# A nanobody against an Emticicia DUF3575 protein

The target was a DUF3575 domain-containing protein from Emticicia.

Target sequence: MKQSFSFFISLFISFVCFSQEDRTSVIKVNASALAFKTYNIQFEKAFNKKFSFALGVSHRPEDRIPFATAIRKYVDAADEGIDYVSLKNVRKGEASMGLFKITPELRFYPGNKSSAPIGFYISLFGRYERFSGTLPVDVDMVYKGQPLRVELPVKTEFKTLSGGLMLGRQFRLGERFTLDWYIIGGYFGNVTVHGESNQDLSKYDDKFISDLRQNILDTFQINEAYLALQVDKQGVRIDNARRLKYLNLRGFGLNLGYRF

Starting nanobody, numbered sequentially along the chain: QVQLQESGGGLVQPGGSLRLSCAASGRTFSGAIMSWFRQAPGKEREFVAVAALLDGIAFYADSVQGRFTVSRDDAKNTVYLQMNSLKPEDTAVYYCAIIVPSADDEAELYWGQGTQVTVSA

Modelled complex:
Amino acid sequence: MKQSFSFFISLFISFVCFSQEDRTSVIKVNASALAFKTYNIQFEKAFNKKFSFALGVSHRPEDRIPFATAIRKYVDAADEGIDYVSLKNVRKGEASMGLFKITPELRFYPGNKSSAPIGFYISLFGRYERFSGTLPVDVDMVYKGQPLRVELPVKTEFKTLSGGLMLGRQFRLGERFTLDWYIIGGYFGNVTVHGESNQDLSKYDDKFISDLRQNILDTFQINEAYLALQVDKQGVRIDNARRLKYLNLRGFGLNLGYRF
Amino acid sequence: QVQLQESGGGLVQPGGSLRLSCAASGRTFSGAIMSWFRQAPGKEREFVAVAALLDGIAFYADSVQGRFTVSRDDAKNTVYLQMNSLKPEDTAVYYCAIIVPSADDEAELYWGQGTQVTVSA
């Protein structure tokens, strides 16, 4: 697969030719996303000289978080920006994450020298994201005078539904190819949080269950106005207690497209 | 017209290092995409690395990931390829390629003449 990507880049450059035909459809791949093991395909179809529709799908299979210093830095910074939970006590080296996105877009091409899908554009888009992962969490307890470590591998799921705007520019490159530059944009919406660790805790009394719940709240600094924690004899559940807002950036990307 | 001049090739022992440079002339290339390709004897030209438009972001072929580093100096219109831990299979002619976008929504691809890199004991 990765050798196939290098081959496609080489093949793409070799086929740069003059174009004489009005091609209104484009299929694209995001070259920059492959560095993060993220596979991205977008289809775009112009339906008149000024407008097009695009649909993108992205997927990152669940895998350990990459050990790139820049990526780890941004993950740690994002954690510091959240004030209703602290993840300082999670064993991040054993964490995993996956991602799935669907992004429908309507693009407006205001320029007069080229027709959609070529030129500067303003994109109005929606986005569904599903972020999934496993967080290895341990909680130290005392039961009947004996130290006890409760191991809680928490399976997490974040689902977002958002809308946004993006500015970009798509260039014709020879006869059949395009270069689609996602310049800058942002999107805003809601996130649904779910976490669970299925554990048989039925051998412990109600005081232990209550102490475990309090220990989890204290250790992770959970603000119960935002996140609901449930601990019972079947395990641990975390859900959002209220609507949580989601804001993110889109852009700074480059897509290689083929017109047809 | 855009002219590209590669330099820095040569003969090196396995495990050694080289730094290739590609200087672009003819006009200022703010916004150009600068990349490296290579072609071994009897093989097709293959992708090596590309410097993204954003500083500090680059993409590499799997065969060179972790050993090669691409960078650019926009003030000098120059892209660099630092090649470390060189192997005999890295022997090839290395080509600089740039894509120059224009105000007419066209992009043009330019190639350099190539510079030979040979890794041999």

All structures and binding changes were computed by a model scoring predicted interfaces, and none was measured.

## CDR3 and the target's strands

Round 1 applied I99T+D105N+E106D+L109P to the starting nanobody, the first parent. I99 touched target L173 and L179, D105 and E106 formed salt bridges with target R169 and R172 respectively, and L109 had no steady partner. The variant ranked far worse and could not be placed reliably. Neutralizing D105 while shortening E106 may have undermined both charge pairs.

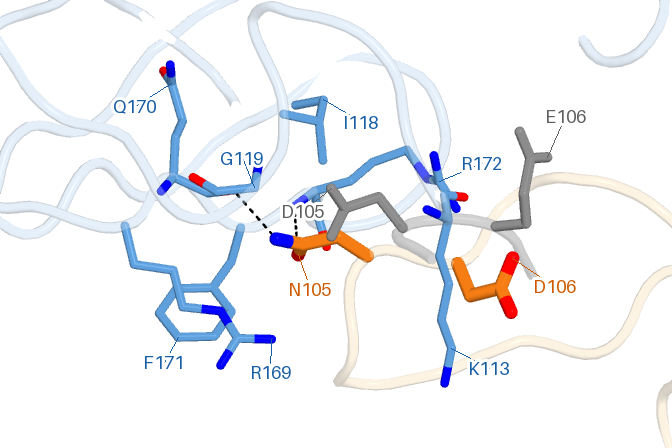
D105N and E106D near target R169 and R172, with old side chains gray, new ones orange and target residues blue. In every panel, a dashed line is a polar contact in that particular model; the text follows the consensus of the predictions, so the two can differ.

Round 2 tried I33L+L53M+I99Y+S102I. I33, L53 and I99 rested against target L254, W181 and L173/L179 respectively, while S102 made a backbone hydrogen bond to target R169. Predicted affinity fell sharply, and the binding geometry was uncertain. Reshaping three hydrophobic contacts together perhaps spoiled their fit.

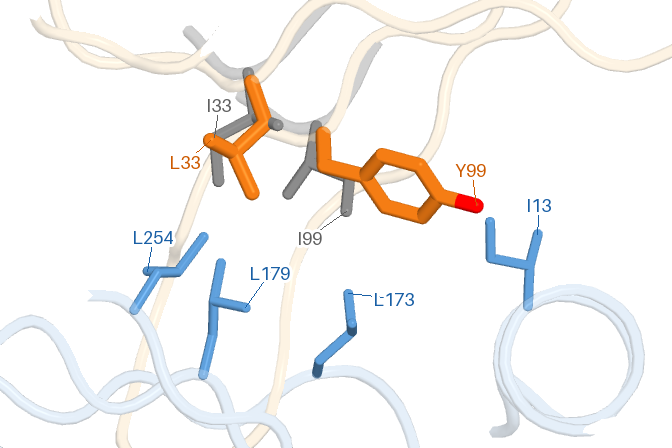
I99Y and I33L, overlaid on the parent's pose, with target L173, L179 and L254.

In round 3, L53I+P101L+D105E+A107N altered residues contacting target W181, F171, R169 and R172, in that order. The result was far inferior by the score, with no dependable placement. Glutamate preserves charge, but its extra length may not have suited the site of D105, which also hydrogen-bonded to target S114.

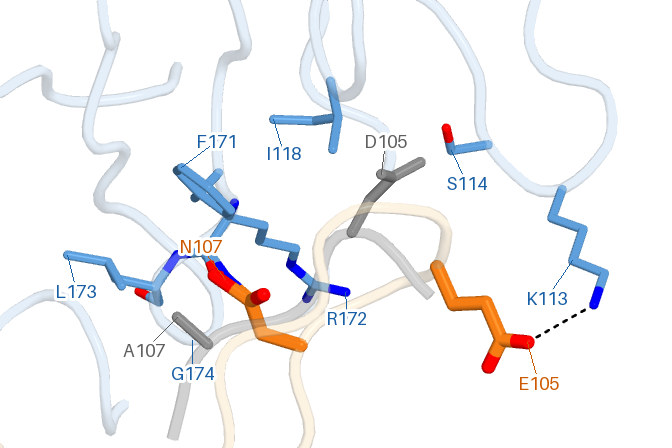
D105E and A107N near target S114, R172 and L173.

## CDR2 and the aromatic patch

Round 4 introduced L54I+D55V+P101F+A103D. L54 lay against target F252, D55 had no regular contact, P101 touched target F171, and A103 made a backbone hydrogen bond to target R169. This variant ranked better and became the parent.

I54 and D103 kept their predecessors' contacts, V55 found none, and F101 reached target L179 as well as F171. Binder D104 gained a backbone hydrogen bond to target R172, while binder F59 lost target S32. A phenyl ring plausibly covered the hydrophobic strands better than proline, although no swap was tested alone.

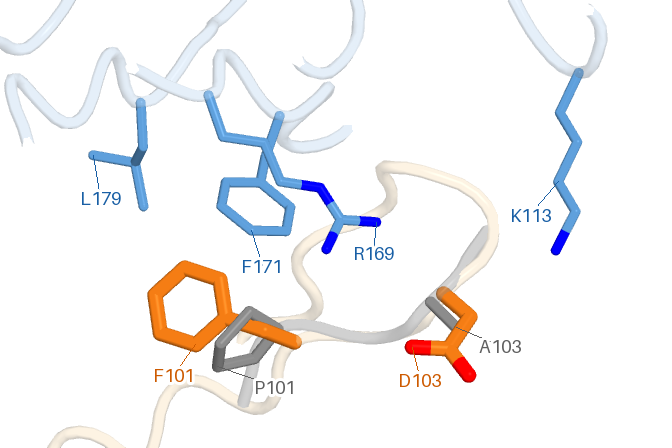
P101F and A103D with target K113, R169, F171 and L179.

Round 5 made F29S+A52I+I57R+E108D. Of the old residues, only E108 reached the target, grazing L173. Predicted affinity rose, and all four swaps were carried forward. I52 brushed target L254 and R57 brushed target F36, while S29 and D108 had no steady partners. Binder I33 regained target L254, and binder I54 now met both W181 and L254, suggesting that the loops had settled more closely onto this greasy surface.

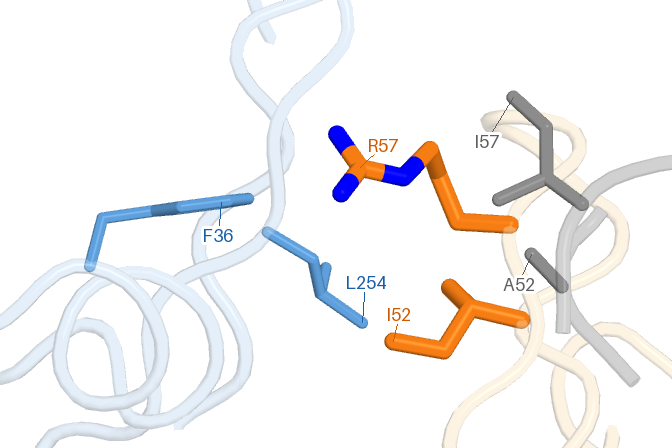
I57R and A52I near target F36 and L254, with the old binder overlaid on the new pose.

## Hydrophobic and acidic contacts

Round 6 combined I54V+I99F+S102D+E106D. I54 touched target W181 and L254, I99 touched target L179, and S102 and E106 engaged target R169 and R172. The design ranked far below the parent, and its position was unresolved. Shorter side chains at 54 and 106 may have lost packing, while a ring at 99 may have been too bulky.

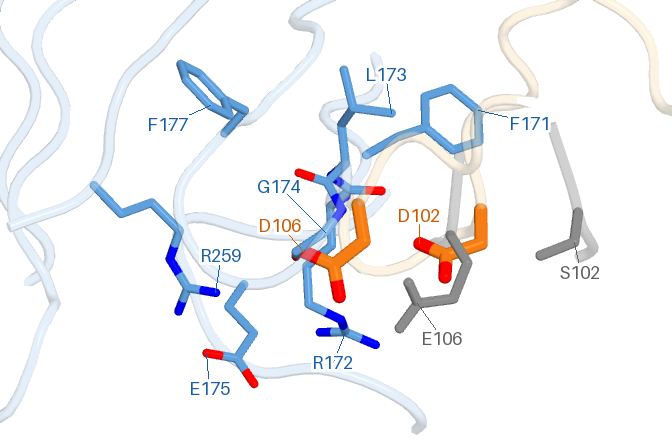
E106D and S102D, overlaid on the parent's pose, near target F171, R172 and E175.

Round 7 was D103Y+D105W+E106Y. D103 made a backbone hydrogen bond to target R169, and the other two supplied the salt bridges. Predicted affinity dropped steeply, and no convincing complex emerged. Aromatic rings can stack against arginine but cannot balance its charge, which probably mattered here.

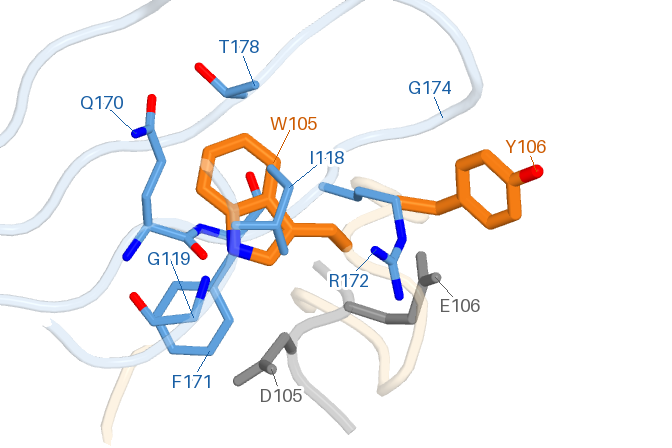
D105W and E106Y, overlaid on the parent's pose, near target I118, G119 and R172.

Round 8 tested I54F+E106Y+A107R. I54 contacted target W181 and L254, E106 paired with target R172, and A107 bonded to that arginine backbone to backbone while touching target L173. By the score, the variant was far inferior, and it lacked a trustworthy orientation. Removing an acid and adding a positive charge beside R172 could have turned attraction into repulsion.

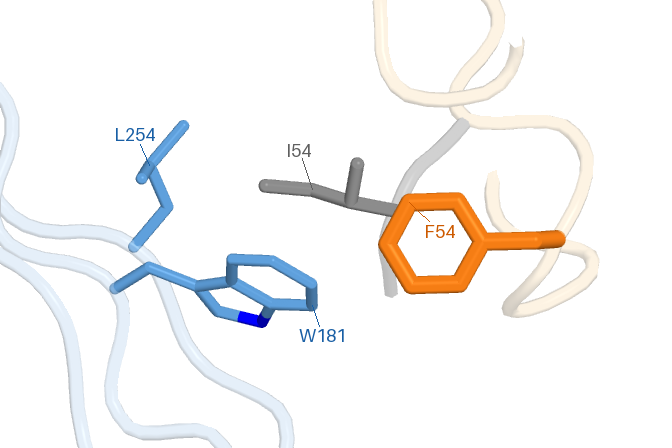
I54F, overlaid on the parent's pose, with target W181 and L254.

In round 9, I33T+I54H+I99W+F101Y replaced four nonpolar residues that together covered target L254, W181, L179 and F171. The variant ranked much worse and could not be positioned with confidence. Every replacement brought a polar group, which is likely to be costly when buried without a hydrogen-bonding partner.

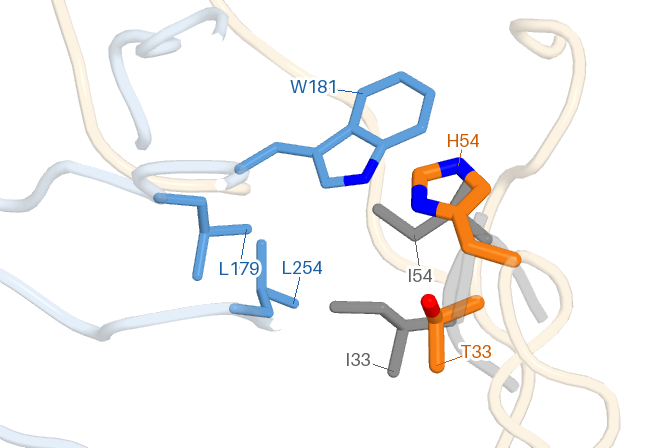
I54H and I33T, overlaid on the parent's pose, with target L179, W181 and L254.

## The rim and the central contacts

Round 10 brought G31I+M34A+A58T, at positions with no consistent target contact. The design was superior by the score and became the parent. None of the new side chains made steady contact either, but binder F101 extended its reach to target W181. An indirect adjustment of the loops is possible, though the contacts do not explain which swap helped.

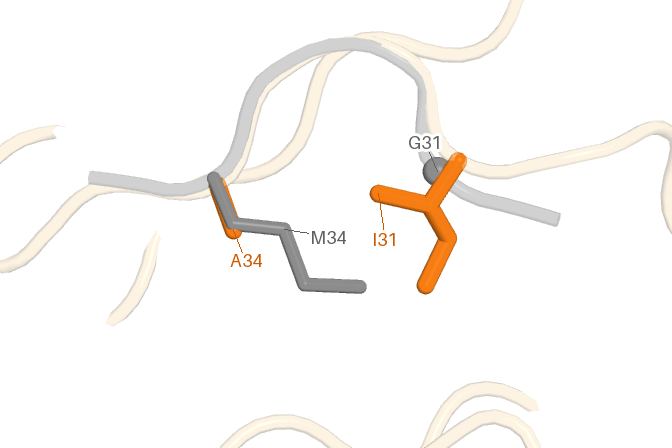
G31I and M34A, with no target residue close enough to be drawn.

Round 11 made I54S+R57F+D104E+E106D. I54 lay against target W181 and L254, R57 skimmed target S32 and F252, and D104 and E106 both engaged target R172. Predicted affinity fell. S54 kept W181 but lost L254, and F57 met S32 as binder F59 lost it. E104 retained the backbone hydrogen bond, while D106 kept the salt bridge without the accompanying packing. With these polar links intact, reduced packing was the likelier cost.

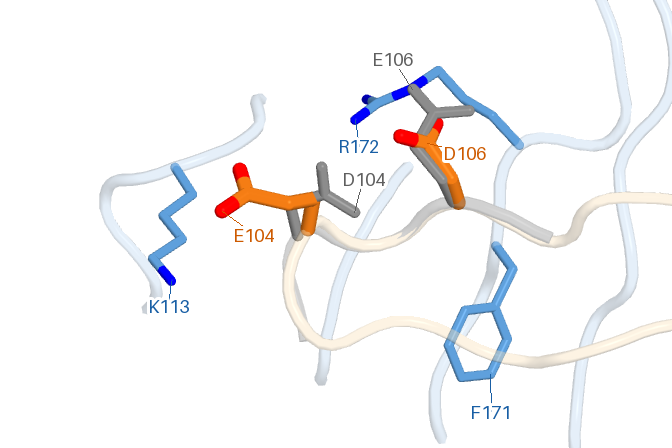
D104E and E106D with target K113, F171 and R172.

Round 12 tried F59H+F101V+A107P. F59 touched target S32, F101 spanned target F171, L179 and W181, and A107 shared a backbone hydrogen bond with target R172. The variant ranked far worse, with its placement in doubt. Valine offers less surface than phenylalanine, and proline lacks the amide hydrogen used in backbone pairing, so either could have contributed.

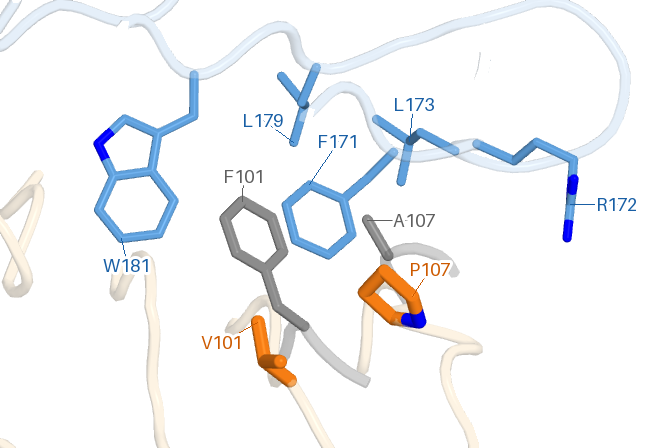
A107P and F101V, overlaid on the parent's pose, with target F171, R172, L179 and W181.

In round 13, R57L+F101M+D103E+E106W changed a light contact with target S32 and F252, the central phenyl ring, and residues engaging target R169 and R172. Predicted affinity fell substantially.

L57 rested on S32, and E103 kept the backbone hydrogen bond. W106 lay against target R172 and G174 but could form no salt bridge. Both M101 and binder I99 lost target L179, and binder D105 lost target I118. The missing charge pair and thinner hydrophobic cover probably outweighed the new contacts.

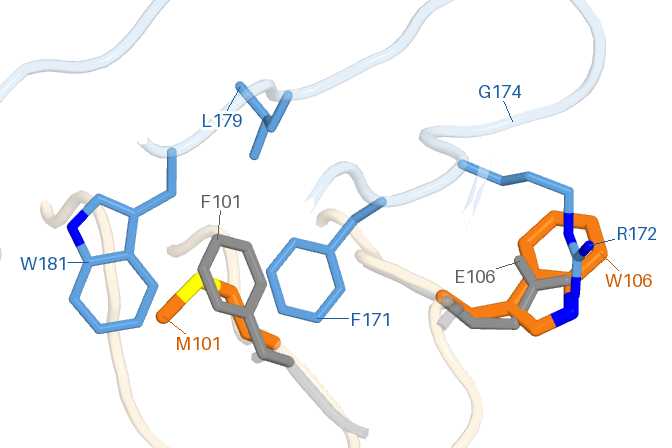
F101M and E106W with target F171, R172, G174, L179 and W181.

Round 14 applied R57L+I99T+S102G. R57 lay at the rim near target S32, I99 contacted target L179, and S102 made its backbone hydrogen bond to target R169. The result was inferior by the score. G102 kept that bond, which needs no side chain, but L57 only grazed S32, T99 scarcely reached L179, and binder D105 lost target I118. Looser packing again seemed a reasonable explanation.

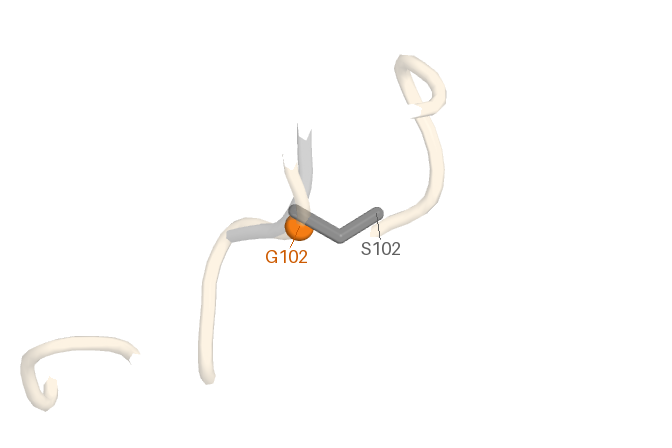
S102G, with no target residue near enough to be shown.

## CDR3 along the target's arginines

Round 15 combined I99Y+F101R+D105T+E106K, replacing two residues on the hydrophobic patch around target L179 and both salt-bridging acids. It ranked far worse and gave no reliable arrangement. The loop had become much more positive, presumably a poor match for target R169 and R172.

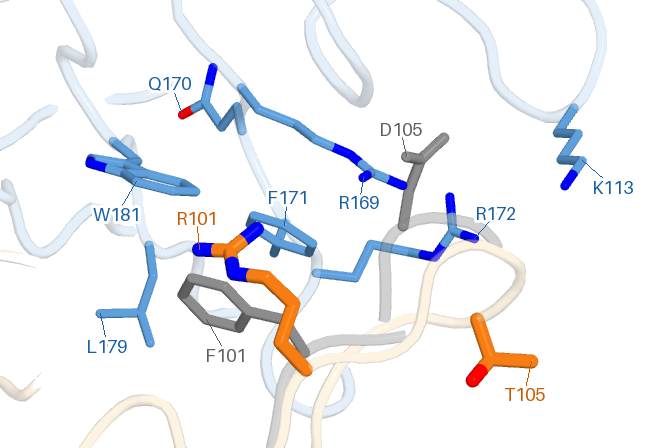
D105T and F101R, overlaid on the parent's pose, with target R169, F171, R172 and W181.

Round 16 tested I33W+F101D+S102K+D103E. I33 touched target L254, F101 covered target F171, L179 and W181, and the other two made backbone hydrogen bonds to target R169. Predicted affinity dropped heavily, leaving the complex poorly defined. Burying aspartate against nonpolar residues would be expensive, and lysine near R169 may have added repulsion.

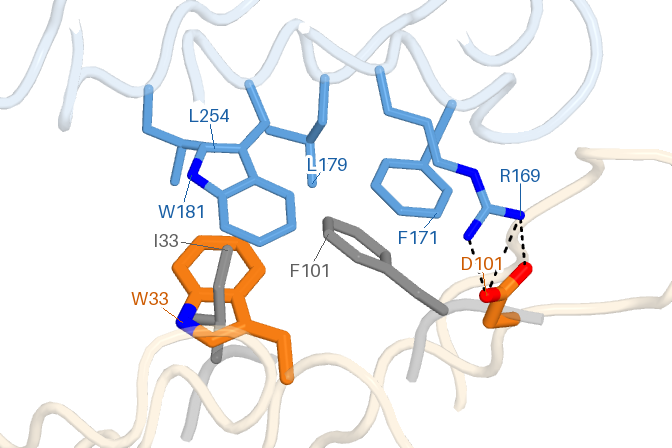
F101D and I33W with target F171, L179, W181 and L254.

Round 17 made S102K+D103E+E106D+A107S, the first two at residues bonded to target R169 and the others at residues bonded to target R172. The variant was far inferior by the score, with no credible binding geometry. Three swaps were chemically modest, but together with the lysine they may have disturbed the loop's alignment. The cause could not be isolated.

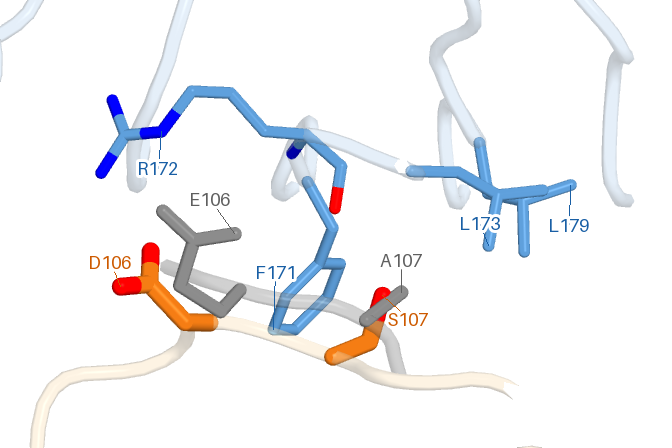
A107S and E106D, overlaid on the parent's pose, with target F171, R172, L173 and L179.

## The resulting interface

The best design was the parent from round 10, carrying the swaps of rounds 4, 5 and 10. It ranked far better than the start, and its predicted interface was moderately confident.

Its sequence was: QVQLQESGGGLVQPGGSLRLSCAASGRTSSIAIASWFRQAPGKEREFVAVAILIVGRTFYADSVQGRFTVSRDDAKNTVYLQMNSLKPEDTAVYYCAIIVFSDDDEADLYWGQGTQVTVSA

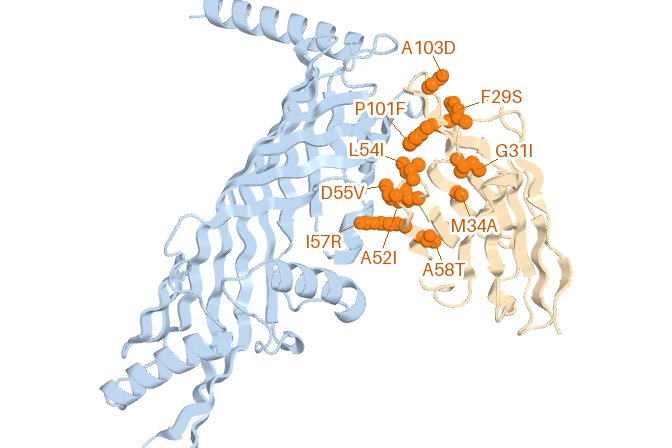
The final complex, with the target pale blue, the binder pale orange and side chains differing from the start as orange spheres.

The predictions favored a binder that covered the target's hydrophobic strands while running an acidic CDR3 along its arginines. Binder F101 spanned target F171, L179 and W181, supported by I99 on L179. Branched aliphatic side chains covered the adjoining surface: binder I33, I52 and I54 met target L254, I54 also met W181, and V55 lay against target F252 and G253. Binder F59 touched target S32.

On the polar side, the predictions favored aspartate at binder position 105, paired with target R169 and hydrogen-bonded to S114, and glutamate at 106, paired with target R172. Binder residues 102 to 105 and the small A107 supplied backbone hydrogen bonds to these arginines.

Because swaps always came in groups, the cautions apply to combinations. The predictions disfavored designs that removed or resized the two salt-bridging acids, added positive charge to CDR3, put an aromatic ring at 99, replaced F101 or A107, or brought polar groups onto the hydrophobic patch.